User: The target is a bacterial heme-binding protein.

Target sequence: MMISLDLAKQLTSIAIKQAEQQEFNICVSVVDLAGLLVHFQRMDDAPLGAIDVAVKKARTAALFQTNSAELGTMAKPGGAIYTLEATNGGLISFGGGVMIRNEQGKVIGAIGVAGATLEADEAIAQFAVQQ

Starting minibinder sequence: SSDDDEEADAAADAAADALLQIFMKNIGKQDDVVKALYERLKADPGVSNVEVLERVIELAEERGLLPPGTYDNHFRPFFDQ

Reply: All structures and outcomes discussed here are computed predictions, untested by experiment.

User: In the binder's helix 1, I22 rests against target T66 and M74. Does I22Y hurt or help binding?

Reply: It is predicted to hurt, so the starting design remains the incumbent, the best so far. The variant cannot be placed reliably on the target, leaving its contacts unknown. Tyrosine may be too bulky for this spot.

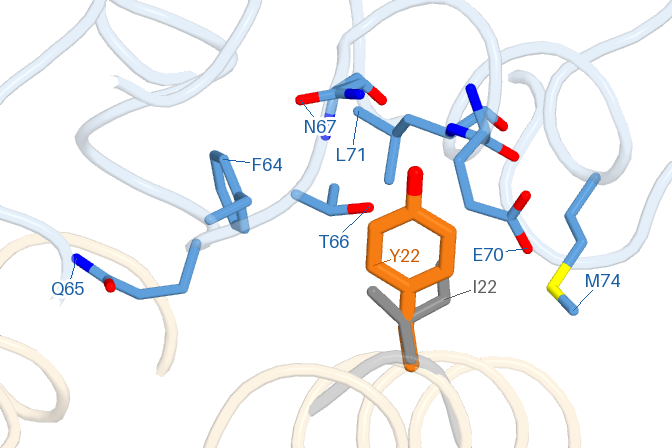
I22Y is overlaid on the earlier design's pose near target T66 and M74, with the old side chain gray, the new one orange and target residues blue. Dashes in these pictures mark polar contacts in a single prediction; some don't hold up in repeat predictions, and the text doesn't count them.

User: Binder F75, in helix 4, lies against target F64. Does F75Y give the target a stronger partner than the incumbent?

Reply: Yes, a stronger one in the predictions, and F75Y is carried forward. Tyrosine keeps the contact with target F64 and adds a hydrogen bond to Q65. Its hydroxyl probably supplies a polar attachment without sacrificing the ring's fit.

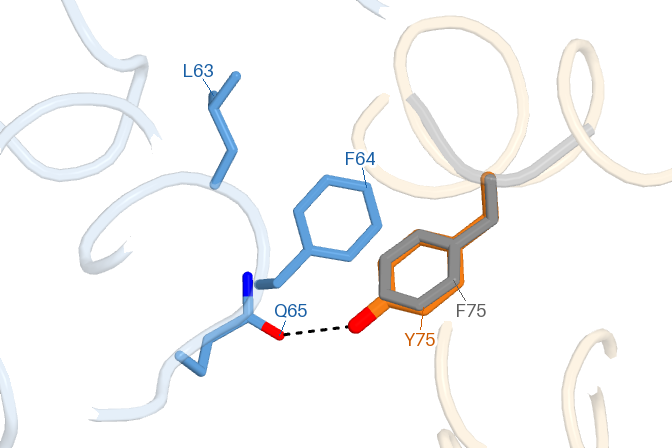
F75Y is shown with target L63, F64 and Q65.

User: Binder L19, in helix 1, touches target I81. Suppose someone swaps in L19F. Is that an upgrade?

Reply: No, predicted binding is more of a wash, and leucine stays. Phenylalanine reaches target F64 and L84 as well as I81, and binder Q81 gains a hydrogen bond to target T83. The contacts don't explain why these additions bring no benefit.

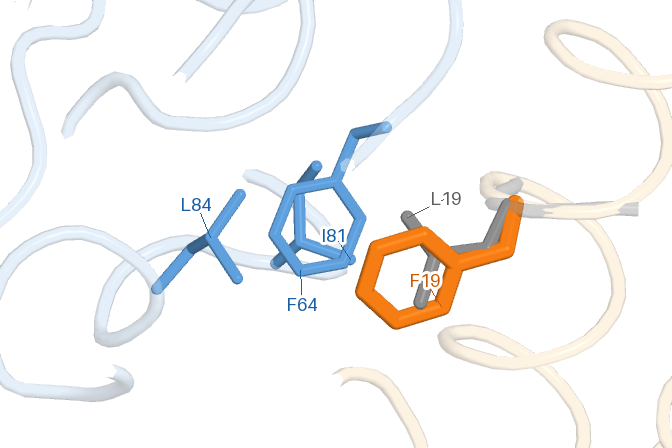
L19F appears beside target F64, I81 and L84.

User: Binder loop residue L66 sits against target Q65. True or false: the L66R variant binds less tightly than the incumbent.

Reply: True, it is predicted to bind far less tightly and is dropped. No dependable bound arrangement emerges. Although target Q65 is polar, the space beside it may suit a compact hydrophobic group better than a long, charged one.

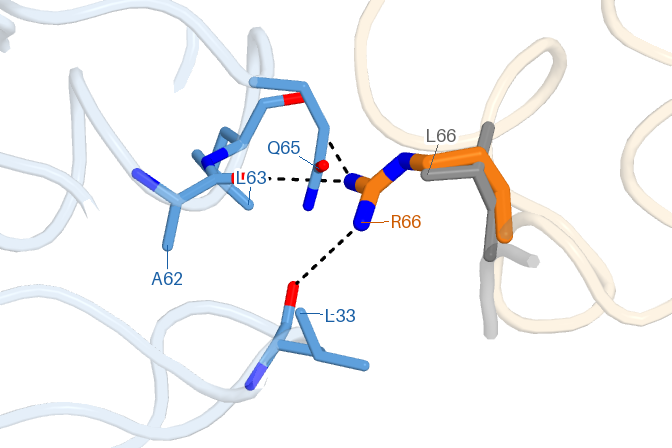
L66R is drawn with target L33, A62, L63 and Q65.

User: Back at binder I22, next to target T66 and M74, say whether I22L hurts or helps.

Reply: It helps predicted binding and joins the incumbent. Leucine retains both contacts and also meets target E70. Since it matches isoleucine in size, the gain likely comes from branching farther from the backbone, which changes the fit without adding tyrosine's bulk.

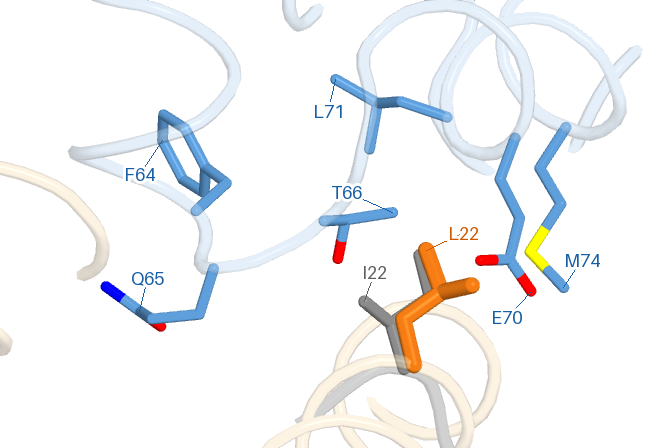
I22L sits among target T66, E70, L71 and M74.

User: Does L66K, replacing the binder leucine that adjoins target Q65, make a stronger partner?

Reply: No, a much weaker one is predicted, so leucine remains. The modelled placement is too uncertain to give contacts. Lysine echoes arginine, suggesting that a long, positively charged side chain is hard to accommodate here.

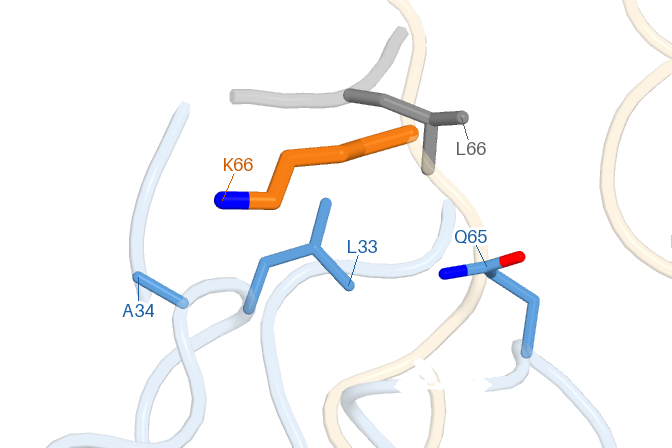
L66K is superimposed on the earlier design's pose beside target L33, A34 and Q65.

User: Binder K25, in helix 1, forms a salt bridge with target E70. In the binder's loop, L66 touches target Q65, and P67 touches target M2, L33 and A34. Would K25R/L66A/P67V be an upgrade?

Reply: No, it is a large predicted downgrade, and none of the three is kept. There is no trustworthy complex to inspect. Shrinking leucine and removing proline's rigidity could loosen the loop, but the blame cannot be assigned to any one substitution.

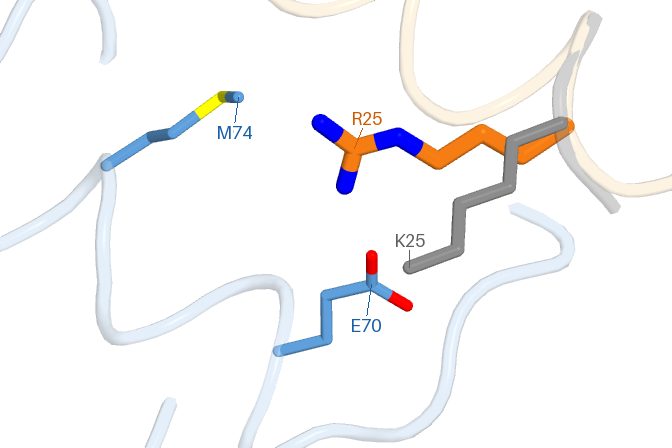
K25R is overlaid on the earlier design's pose near target E70 and M74.

User: In the binder's helix 1, A14 grazes target A80, while N26 hydrogen-bonds with target Q65, T66 and R101 and touches M99. Binder L66 meets target Q65. True or false: A14E/N26H/L66A binds less tightly than the incumbent.

Reply: True, computed binding is weaker, and the incumbent stands. Binder E14 rests on target A80, and binder H26 touches target T66 and M99 and hydrogen-bonds to E70, but asparagine's bonds are gone. Binder A66 hardly reaches target Q65, which also loses its bond from binder Y75. A poorer hold around that glutamine is a plausible cause, though the substitutions' effects cannot be separated.

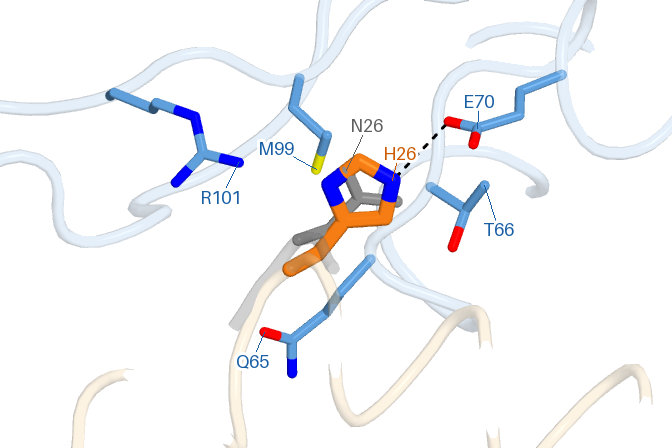
N26H is shown with target Q65, T66, E70, M99 and R101.

User: Binder loop residue L65 only brushes target L33 and K106. Does L65T give the target a stronger partner?

Reply: No, an equivalent one by prediction, so it is not adopted. Threonine skims target M1 and L33. Elsewhere, binder Q30 gains a backbone hydrogen bond to target K106, while binder N26 loses its bond to target T66. Such exchanges may cancel out.

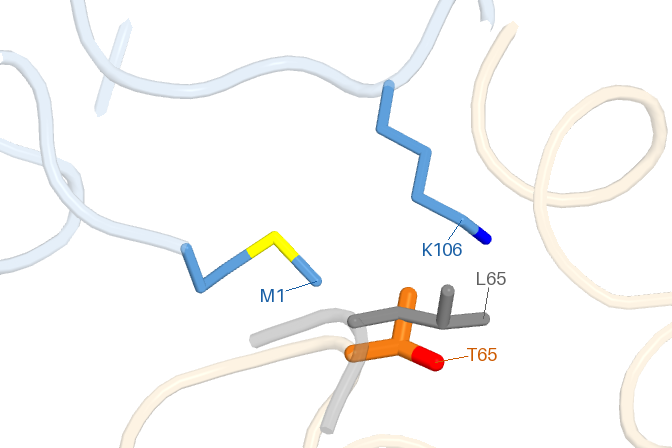
L65T appears near target M1 and K106.

User: Binder F78, in helix 4, nestles among target I81, T83, L84 and T87. Is F78K an upgrade?

Reply: No, it is a downgrade in modelled binding, and phenylalanine stays. Lysine hydrogen-bonds to target T83 and touches L84, but gives up I81 and T87. The bond probably cannot repay the loss of a broad ring covering this largely nonpolar patch.

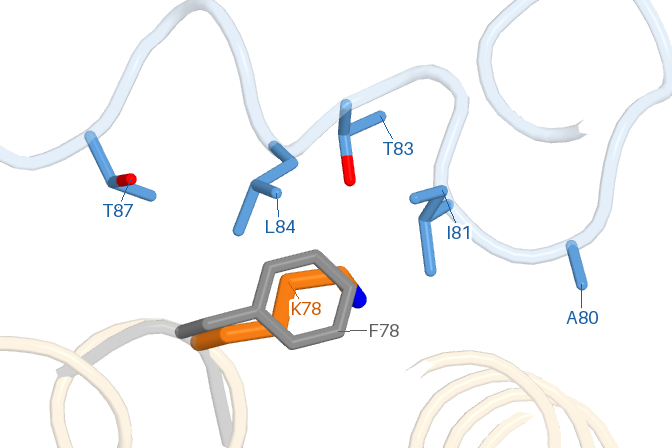
F78K is drawn with target I81, T83, L84 and T87.

User: Binder A14 makes only glancing contact with target A80. True or false: A14D binds less tightly.

Reply: False; predicted binding is roughly equal, and alanine is retained. Aspartate makes the same faint contact, so its charge likely stays in water at the edge of the interface.

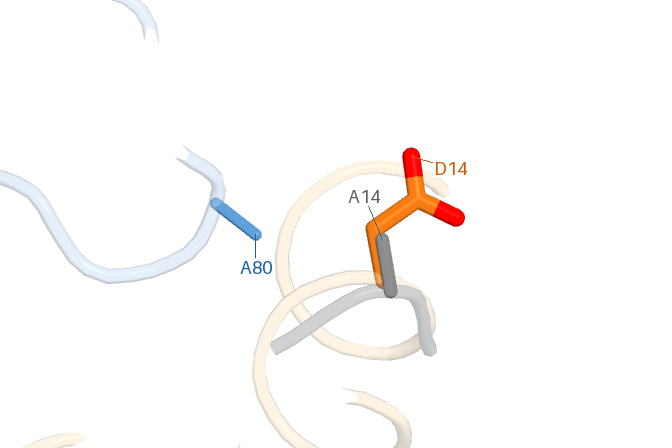
A14D is shown beside target A80.

User: Binder I27, in helix 1, leans on target Q65 and V107. Does I27M hurt or help?

Reply: It helps, according to the prediction, and is carried forward. Methionine itself only grazes target Q65. Binder A18 and Q21 now meet target M74, and binder F23 meets target Q65, while binder N26 and Y75 lose hydrogen bonds. The flexible side chain may let the helix settle differently, but these mixed changes don't clearly explain the gain.

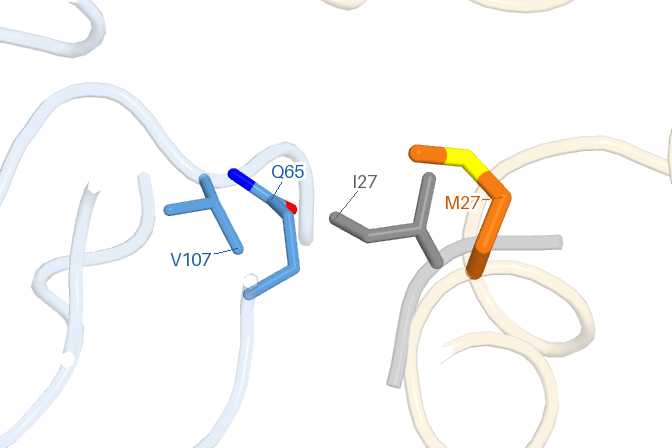
I27M appears with target Q65 and V107.

User: In this incumbent, binder Y75 rests on target F64. Does Y75I make a stronger partner?

Reply: No, a weaker one is expected, so tyrosine stays. Isoleucine scarcely reaches target F64, although binder L19 and F23 pick up contacts with it. A shorter, branched side chain seems a poor replacement for contact between aromatic rings.

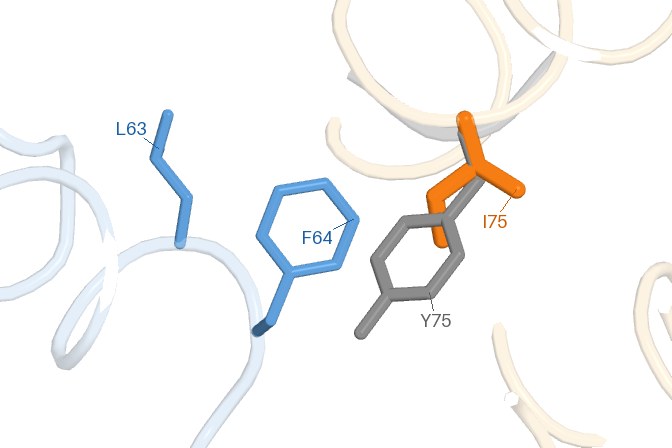
Y75I is shown next to target L63 and F64.

User: Binder L65 now lies against target K106. Suppose L65D goes in. Is that an upgrade?

Reply: Yes, a predicted upgrade, and it enters the incumbent. Aspartate forms a salt bridge with target K106, and binder N26 regains hydrogen bonds to target T66 and R101. Charge pairing is the likely benefit, consistent with neutral threonine bringing no gain in an earlier design.

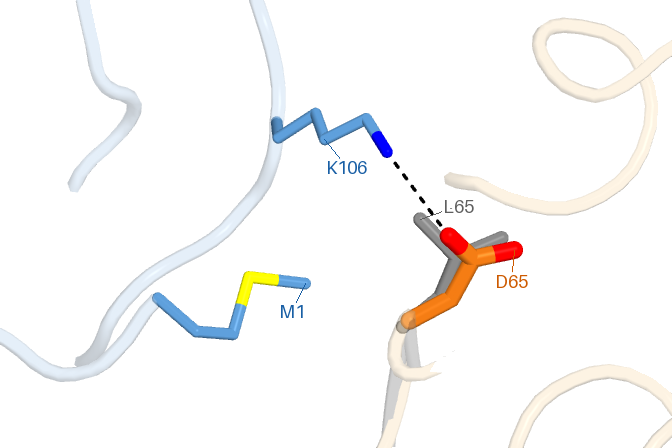
L65D is drawn with target M1 and K106.

User: Binder Y75 touches target F64 and once again hydrogen-bonds to Q65. True or false: Y75L binds less tightly than the incumbent.

Reply: True, far less tightly in the predictions, and it is discarded. Leucine still touches target F64, but its side chain cannot hydrogen-bond to Q65. Binder M27 also loses target Q65 and V107, and binder F78 loses target I81. Hydrophobic character alone appears insufficient here.

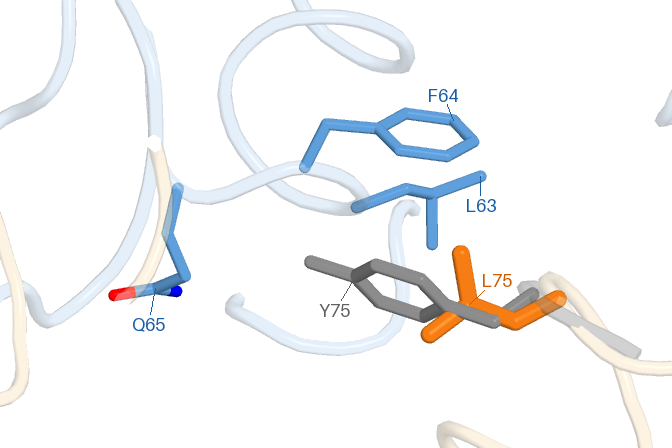
Y75L appears beside target L63, F64 and Q65.

User: Binder A15, in helix 1, brushes target A80 and I81. In helix 4, binder T70 grazes target L63 and Q65, and binder N73 skims target N88. Say whether A15G/T70H/N73R hurts or helps.

Reply: It helps computed binding, and all three are kept. Binder H70 lies against target L63 and hydrogen-bonds to its backbone and to Q65, while binder G15 and R73 remain marginal contacts. Binder Q81 also gains contacts with target T87 and the backbone of T83. Histidine's ring, able both to pack and to hydrogen-bond, may contribute, but no variant isolates it.

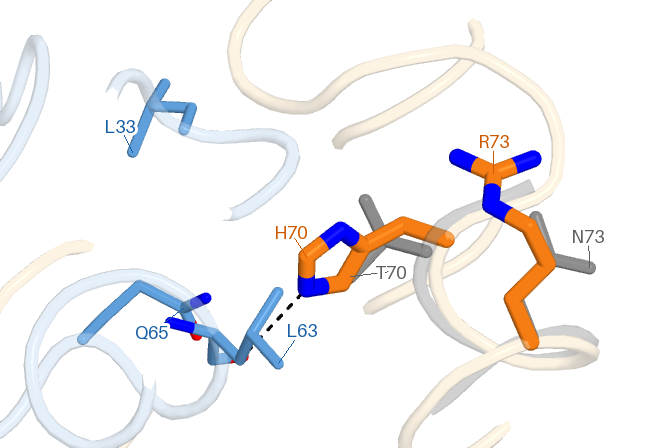
T70H and N73R are shown with target L33, L63 and Q65.

User: Binder A18, in helix 1, is just within reach of target M74, A80 and I81. Does A18V give a stronger partner?

Reply: No, the prediction is an equivalent one, and alanine stays. Valine fits more closely against target M74 and I81, but binder M27 loses target V107, perhaps offsetting the gain.

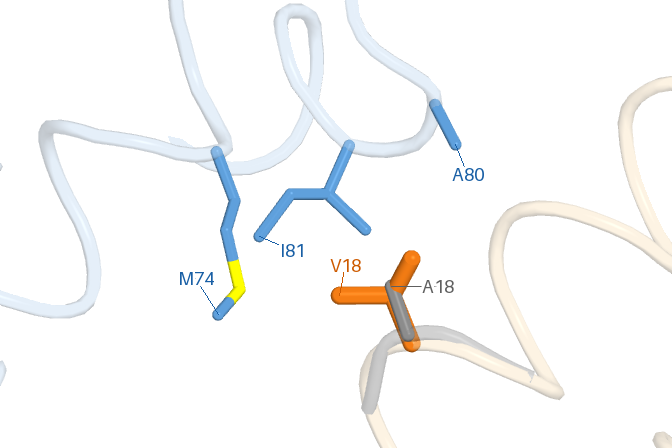
A18V sits near target M74, A80 and I81.

User: Would Y75K be an upgrade, replacing the binder tyrosine that touches target F64 and bonds to Q65?

Reply: No, it is a large downgrade in predicted binding, and the incumbent holds. Its position on the target is uncertain. Flexible, charged lysine presumably cannot supply the flat surface that target F64 seems to favor.

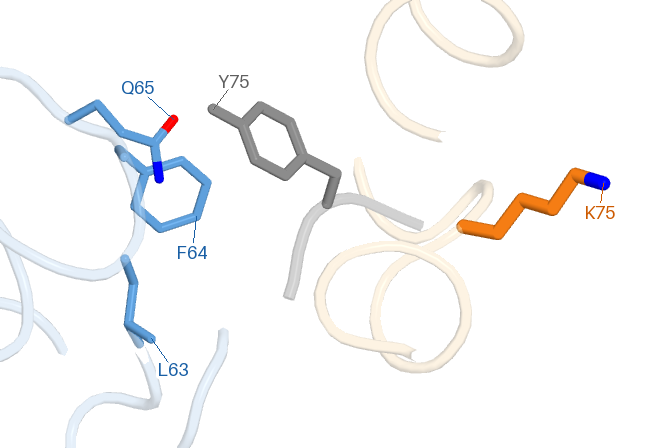
Y75K is superimposed on the earlier design's pose beside target L63, F64 and Q65.

User: Which design is best overall?

Reply: The incumbent carrying A15G/I22L/I27M/L65D/T70H/N73R/F75Y. It is predicted to bind far better than the start, and its interface is modelled with confidence.

Final sequence: SSDDDEEADAAADAGADALLQLFMKNMGKQDDVVKALYERLKADPGVSNVEVLERVIELAEERGDLPPGHYDRHYRPFFDQ

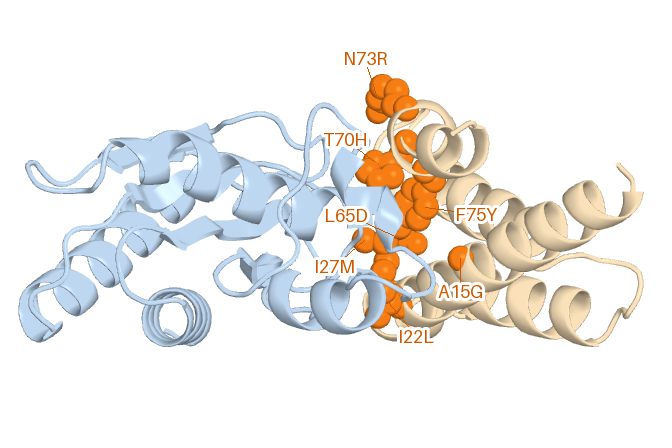
The whole final complex shows the target in pale blue and the binder in pale orange, with side chains that differ from the start as orange spheres.

User: What does this target want from a binder?

Reply: The predictions favor a close hold on target L63, F64 and Q65. Tyrosine is the best residue tried at binder position 75, offering both a ring and a hydroxyl. Binder N26 and H70 add hydrogen bonds and L66 adds nonpolar contact, though positions 26 and 70 change only in combinations. Binder H74, never varied, links target L63 and N88.

Around that center, they favor leucine at binder position 22 against target T66, E70 and M74, phenylalanine at 78 over target I81 and L84, and, for less clear reasons, methionine at 27. Charges appear useful where they have partners, as binder D65 does in target K106 and binder K25 in target E70.

The predictions disfavor tyrosine at binder position 22, isoleucine, leucine or lysine at 75, positive charge at 66 and lysine at 78. Extra hydrophobic bulk at 18 or 19 adds contacts with no expected gain in binding.